Interviewer: What is the target?

Designer: A bacterial acyl carrier protein, which holds growing chains during fatty acid synthesis.

Interviewer: Here is the target sequence: MEKEEIFNKIADIISDQFDVERSTITETLNFKTDLDADSIDFVEFVLELEDTFNAEISDEDAEKLNTIDEAVNYILAQQSK

And the starting nanobody: QVQLVETGGGLVQPGGSLRLSCAASGFFFRYFGYGWARQVPGKGLEWVSYISDDGSTYYQDSVKGRFTISRDNAKSTVYLQMNSLKPEDTAVYYCATLFYLRFRNELYQSWGQGTQVTVSS

Structure prediction before any mutation:
């Protein structure tokens, strides 16, 4: 799966879950500062990423992911394993 | 995916004590609440105790003063200290977490496999 496709899927998830206009979402969007989300909302977002990409994201790794481009790169790296 | 494993069950005499442990793995332990439920022979499943993410505790009336739930976030573990055990406490004890996923409008549940506690002479 290519970088652009991963980004688009993540952006669609964010738009749907947090009611953010899809056209405003960029690679630098920060999950923890740019969204109106509590801790459970972030957990739910990570669960959706795991389901969408058939991935396992550890607590340690998830806490290090702050922006969409970081999440894209993480998923790319996991897929090349 | 939250995975839960109970340990600490066994055979104990009335008036004795046991400490159950629930080791959690996978996912953001400190953000979740955890509970203990038990399956008493011949009866349905019943909640025994619950501890929230902020440490607030809740107990079924029949165990108040005898059981103490606690959590250790550094070890990702929940405990149930059971004192003054009675034959009616005999059951399979399950550790569980439940939380509501507001975007999916779903209740998420994860349950352990259970540990047997038998209180008998």
């Amino acid at each position: 799966m290519e970088k652009e496709e991963i980004f688009n899927k993540i952006a669609d998830i964010i738009s749907d879950q947090f009611d953010v206009e899809r056209s405003t979402i960029t690679e630098t969007l920060n999950f923890k500062t740019d969204l109106d989300a509590d801790s459970i909302d972030f957990v739910e977002f990570v669960l959706e990423l795991e389901d969408t990409f058939n991935a396992e994201i550890s607590d340690e790794d998830a806490e290090k992911l702050n922006t969409i481009d970081e999440a894209v790169n993480y998923i790319l790296a996991q897929q090349s394993k | 995916q939250v995975q839960l494993v109970e340990t600490g069950g066994g055979l104990v005499q009335p008036g004795g004590s046991l400490r159950l442990s629930c080791a959690a793995s996978g996912f953001f332990f400190r953000y979740f609440g955890y509970g203990w439920a038990r399956q008493v022979p011949g009866k349905g499943l019943e909640w025994v105790s619950y501890i929230s993410d902020d440490g607030s505790t809740y107990y079924q009336d029949s165990v108040k003063g005898r059981f103490t739930i606690s959590r250790d976030n550094a070890k990702s573990t929940v405990y149930l200290q059971m004192n003054s055990l009675k034959p009616e406490d005999t059951a399979v004890y399950y550790c569980a977490t439940l939380f509501y996923l507001r975007f999916r409008n779903e209740l998420y549940q994860s349950w352990g496999q259970g540990t047997q506690v038998t209180v008998s002479s």

Where is the site?

Designer: On a mostly helical, acidic face of the target, centered on S39 to D51 and flanked by D16, Q17 and parts of the stretch from I57 to E63. Numbering runs sequentially along each chain, without an antibody scheme. All structures and binding outcomes here come from computation, not measurement.

Interviewer: The first round is R102L, in the binder's CDR3. What does the arginine touch?

Designer: That is unknown, since the starting design has no reliable placement on the target. Predicted binding is weaker with leucine, and the placement stays uncertain. Losing a positive charge may be costly against such an acidic protein.

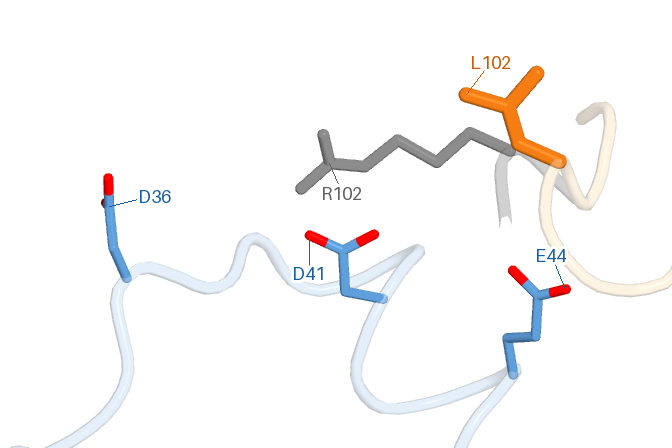
R102L near target D36, D41 and E44, with the old side chain gray, the new one orange and target residues blue. Only one of the repeated predictions is pictured each time, with dashes for its possible hydrogen bonds; the description keeps to bonds found in a majority of the models.

Interviewer: What about F32M, in CDR1?

Designer: The phenylalanine has no dependable contacts either. Computed binding is essentially unchanged, and methionine leaves the pose unresolved, so the starting design stays.

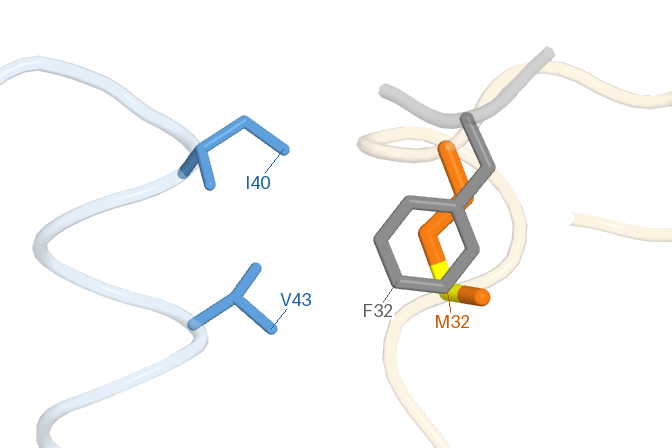
F32M with target I40 and V43.

Interviewer: And F32L, replacing the same unplaced ring?

Designer: Predicted binding is stronger, and this becomes the running best. The nanobody now has a credible pose, with L32 just grazing the target's I40. A compact, branched side chain may fit better than phenylalanine or methionine, though so light a contact explains little.

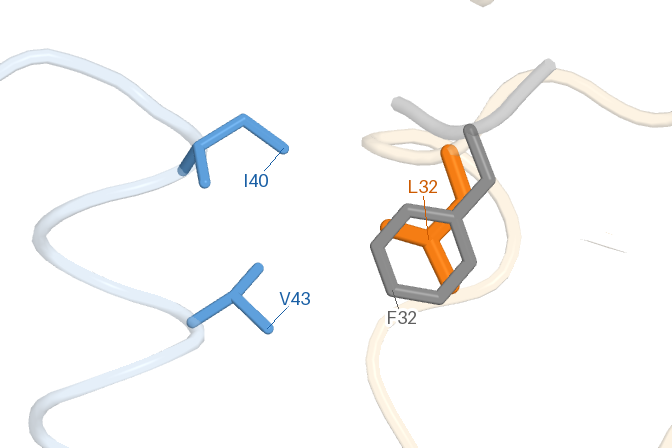
F32L with target I40 and V43.

Interviewer: Next door in CDR1, what does Y31W do?

Designer: The tyrosine rests against the target's S39, F42 and V43. Computed binding holds about level, so tyrosine stays. Tryptophan keeps those partners and reaches D59, A62 and E63, but the wider coverage brings no clear benefit in this design.

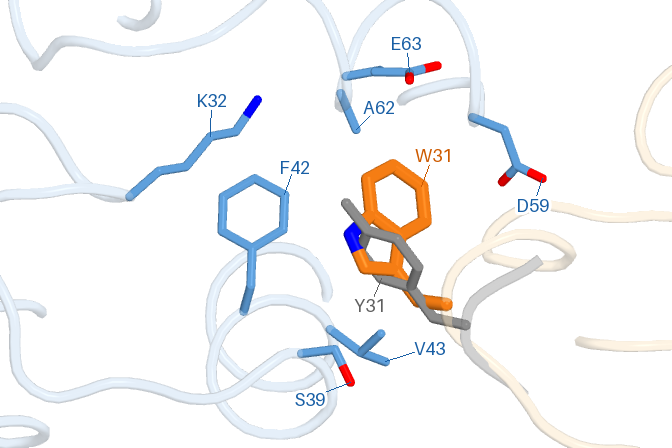
Y31W with target residues including S39, F42, V43, D59, A62 and E63.

Interviewer: How about L101T, in CDR3?

Designer: The leucine lies against the target's E44 and L47. Threonine is disfavored by the calculation, and the pose becomes uncertain. Being shorter and more polar, it probably covers that surface less well.

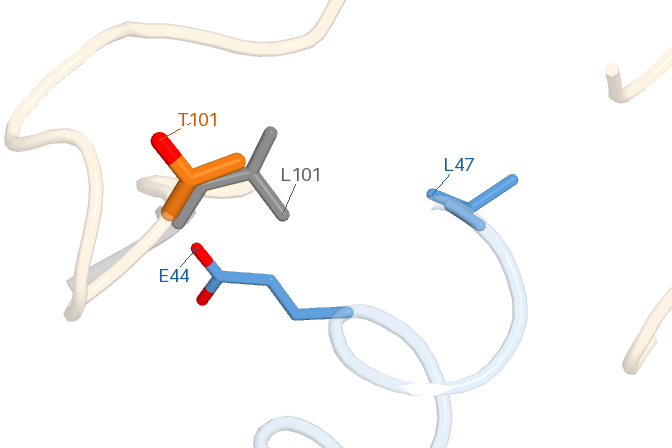
L101T with target E44 and L47.

Interviewer: What happens with F27K, in CDR1?

Designer: The phenylalanine touches the target's L47. Computed binding goes up, and K27 is carried forward. It forms a salt bridge with the target's E50 and a hydrogen bond to the backbone of I57, so a long, positive side chain seems suited to this acidic edge.

Other contacts shift too. The binder's D53 and the backbone of Y31 gain hydrogen bonds to the target's S39. Meanwhile, binder F28 leaves target A62, F99 leaves V43, and F29 loses its backbone hydrogen bond to D59.

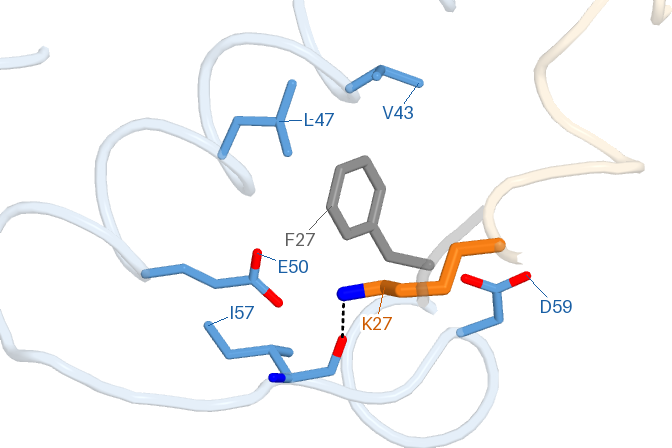
F27K with target V43, L47, E50, I57 and D59.

Interviewer: Then comes F99Y/F103E, both in CDR3.

Designer: F99 sits against the target's I40, while F103 touches Q17 and E44 and hydrogen-bonds to E44 through its backbone. The pair is favored by the calculation and joins the running best. Both new residues keep the same contacts, which leaves the gain unexplained, and neither can be credited alone.

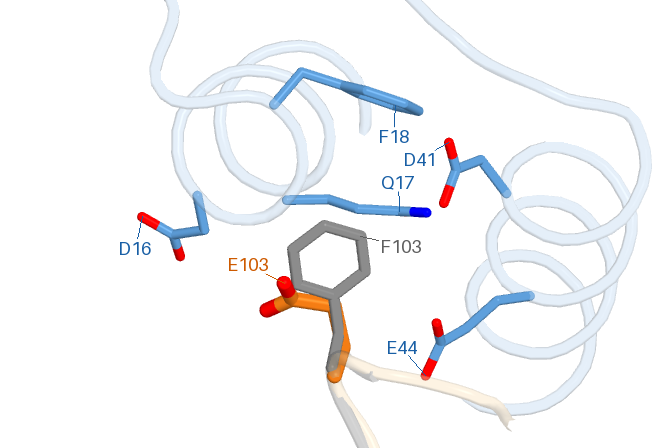
F103E with target D16, Q17, F18, D41 and E44.

Interviewer: What does Y99V do from there?

Designer: It removes the ring lying on the target's I40, and predicted binding is much weaker. Valine still reaches I40, but the binder's E103 now sits near the like-charged target D16, and its R104 loses a hydrogen bond to the target's L47 backbone. The ring may help hold CDR3 in position.

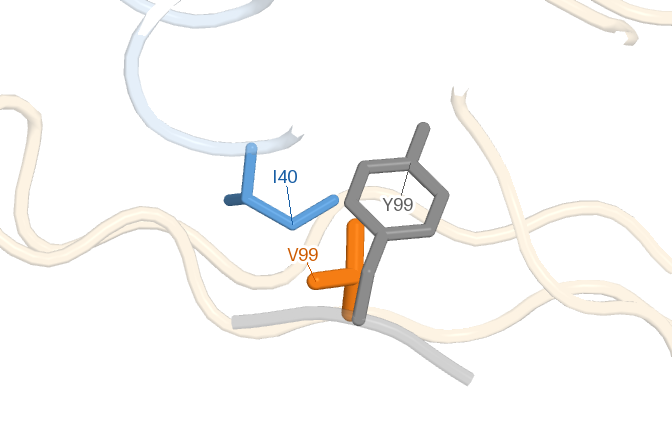
Y99V with target I40.

Interviewer: And Y31F/L32F together?

Designer: Y31 contacts the target's S39, F42 and V43, with a backbone hydrogen bond to S39, while L32 skims I40. Computed binding goes down. F31 retains its contacts and adds E63, and F32 presses against I40 and V43. The extra bulk at 32 could be unhelpful, but this round cannot separate the substitutions.

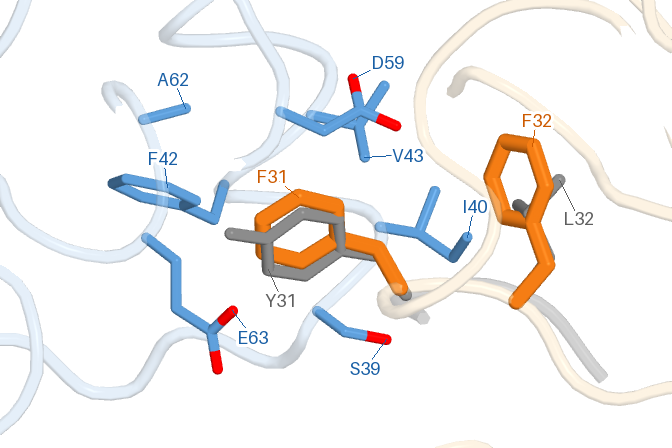
Y31F/L32F with target S39, I40, F42, V43, D59, A62 and E63.

Interviewer: How does Y31H fare?

Designer: It replaces that same tyrosine on the target's S39, F42 and V43, and is strongly disfavored by the calculation. Histidine keeps those neighbors and hydrogen-bonds to E63, but the backbone bond to S39 disappears. The binder's R102 also loses its backbone bond to target E44, and R104 its bond to the L47 backbone. Fresh contacts from K27 to target D59 and R104 to E44 do not compensate. A small, polar ring probably suits this hydrophobic patch poorly.

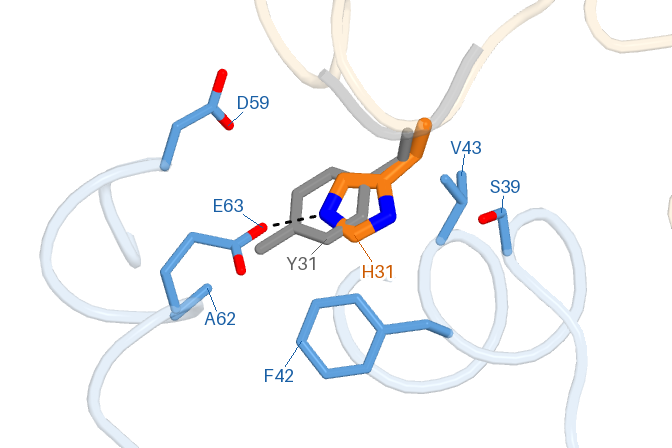
Y31H with target S39, F42, V43, D59, A62 and E63.

Interviewer: What about Y31L?

Designer: Starting again from tyrosine on the target's S39, F42 and V43, computed binding falls sharply. Leucine preserves the backbone hydrogen bond and touches S39 and V43, but misses F42. Hydrophobicity alone seems insufficient without the reach of a broad ring.

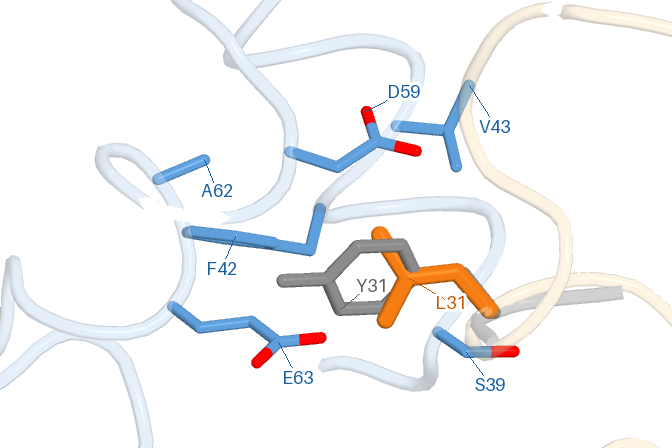
Y31L with target S39, F42, V43, D59, A62 and E63.

Interviewer: And the combination Y31L/Y99L?

Designer: That removes the rings on the target's F42 patch and on I40. Predicted binding is far weaker than for the running best, and no trustworthy pose remains. Y31L is already costly alone, so the share due to Y99L is unclear.

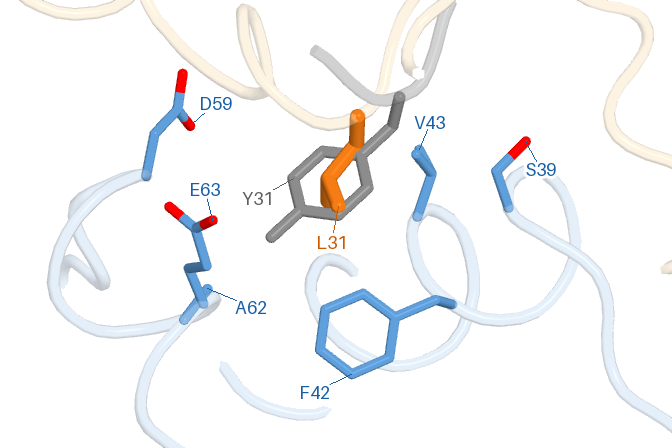
Y31L, from the paired substitution, with target S39, F42, V43, D59, A62 and E63.

Interviewer: What does F29G/R30Y do to CDR1?

Designer: F29 only brushes the target's D59, whereas R30 lies along E63 and forms a salt bridge with it. The calculation heavily disfavors the pair, and the nanobody can no longer be placed reliably. The lost charge pairing could be responsible, as could a loop loosened by glycine.

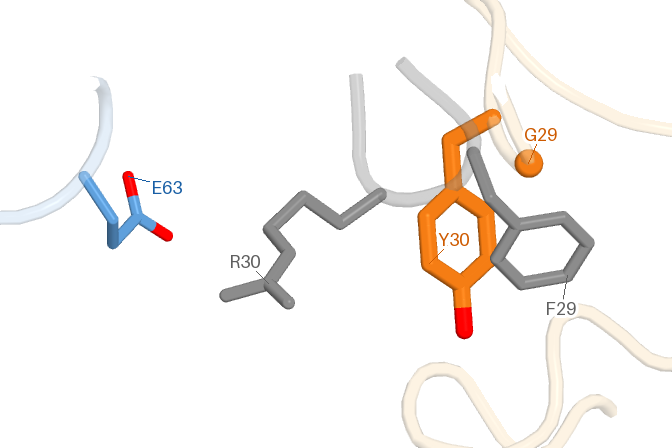
F29G/R30Y laid onto the earlier design's pose, with target E63.

Interviewer: How about F28V, in the same loop?

Designer: F28 nestles against the target's V43, V46 and L47, and its backbone hydrogen-bonds to D59. Computed binding drops steeply, leaving the pose in doubt. Valine is probably too short to span that hydrophobic cluster.

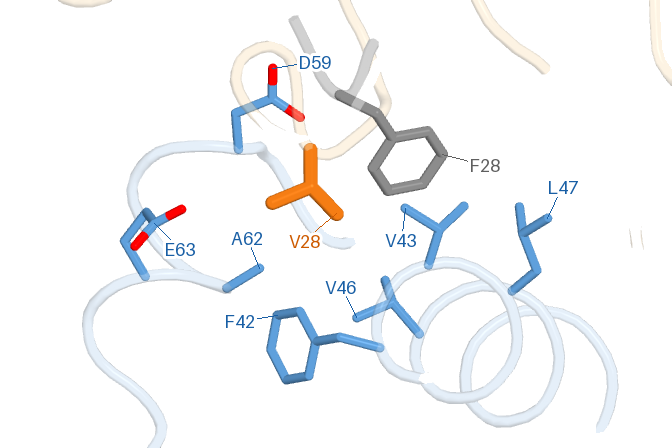
F28V with target F42, V43, V46, L47, D59, A62 and E63.

Interviewer: What does Y31F do by itself?

Designer: It takes the hydroxyl off the ring that meets the target's S39, F42 and V43. Predicted binding is about the same, and tyrosine stays. F31 keeps the backbone bond to S39 and lies against F42, V43, D59, A62 and E63. The hydroxyl appears dispensable, which points to L32F as the likely liability in the earlier pair.

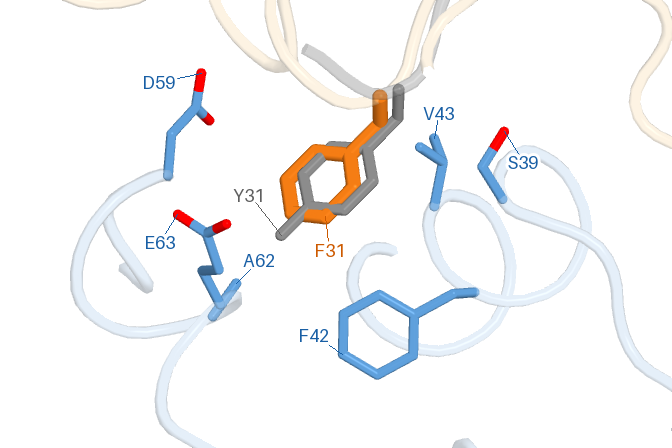
Y31F with target S39, F42, V43, D59, A62 and E63.

Interviewer: And Y31W, now in a design carrying K27, Y99 and E103?

Designer: The tyrosine still meets the target's S39, F42 and V43, with its backbone bonded to S39. Predicted binding is stronger, so W31 enters the running best. It keeps all of that and extends to D59, A62 and E63. Phenylalanine reaches those too, so tryptophan's larger surface may be what counts. Since this substitution is neutral in the earlier round, its value seems to depend on the intervening changes.

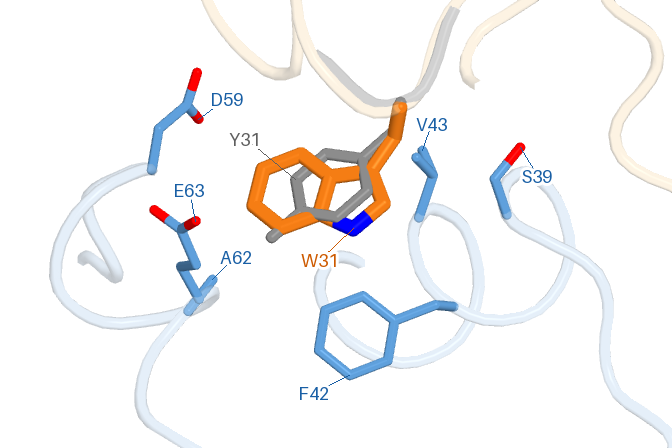
Y31W in the updated design, with target S39, F42, V43, D59, A62 and E63.

Interviewer: What about R104Y, in CDR3?

Designer: R104 forms salt bridges with the target's E48 and D51, lies against L47 and hydrogen-bonds to that residue's backbone. Its own backbone bonds to E44. Computed binding goes down with tyrosine, which makes only glancing contact with E44, L47 and E48. A neutral ring apparently cannot replace that charged network.

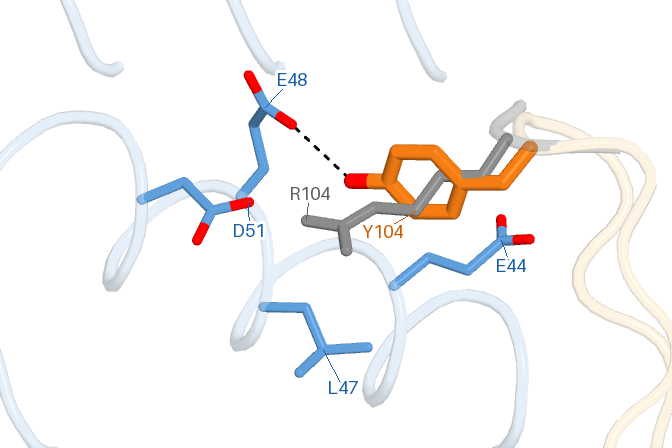
R104Y with target E44, L47, E48 and D51.

Interviewer: And F28W?

Designer: The phenylalanine covers the target's V43, V46 and L47, with its backbone bonded to D59. Tryptophan is disfavored by the calculation. It retains those contacts, and the binder's K27 gains one with D59, so the contacts do not explain the decline. Perhaps valine underfills this spot while tryptophan crowds it.

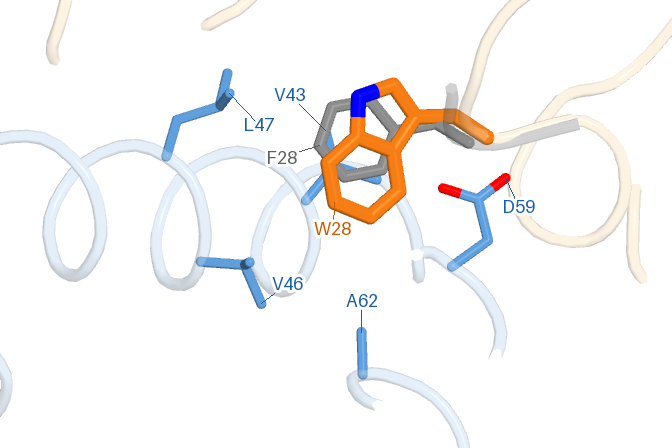
F28W with target V43, V46, L47, D59 and A62.

Interviewer: Which design is best overall?

Designer: The one carrying F27K/Y31W/F32L/F99Y/F103E. Its predicted binding is far stronger than at the start, and its interface is modelled with confidence.

Its sequence is: QVQLVETGGGLVQPGGSLRLSCAASGKFFRWLGYGWARQVPGKGLEWVSYISDDGSTYYQDSVKGRFTISRDNAKSTVYLQMNSLKPEDTAVYYCATLYYLRERNELYQSWGQGTQVTVSS

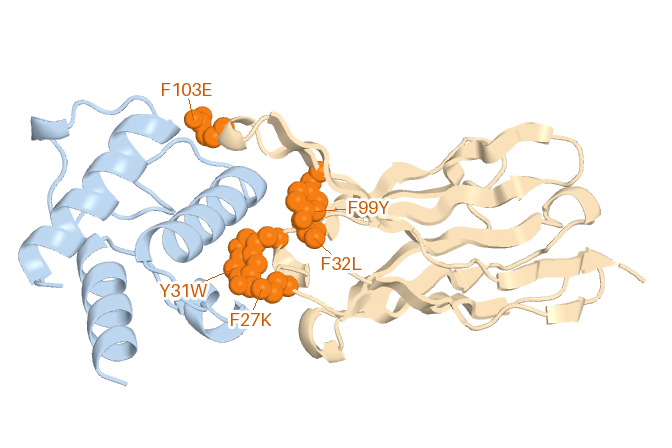
The final complex, with the target pale blue, the binder pale orange and side chains that differ from the start as orange spheres.

Interviewer: So what does this target want from a binder?

Designer: The predictions favor aromatic rings over its hydrophobic center and positive charges around its acidic rim. Binder position 28 prefers phenylalanine against target V43, V46 and L47. Position 31 prefers a broad, largely nonpolar ring over F42 and V43, with tryptophan best in the final setting. Tyrosine at 99 covers the target's I40, and leucine is the favored residue among those tried at 32 and 101.

Around the rim, binder K27 pairs with target E50, R30 with E63, R102 with D41, and R104 with E48 and D51. Backbone hydrogen bonds tie CDR1 to the target's S39 and D59, and CDR3 to E44. The binder's E103 is an exception to the charge pattern, but it is never assessed alone.

The calculations argue against shrinking the rings at 28, 31 or 99, enlarging the one at 28, or giving up the rim arginines. Extra contacts alone do not ensure stronger predicted binding, and a substitution that is neutral in one design can be favored once other positions change.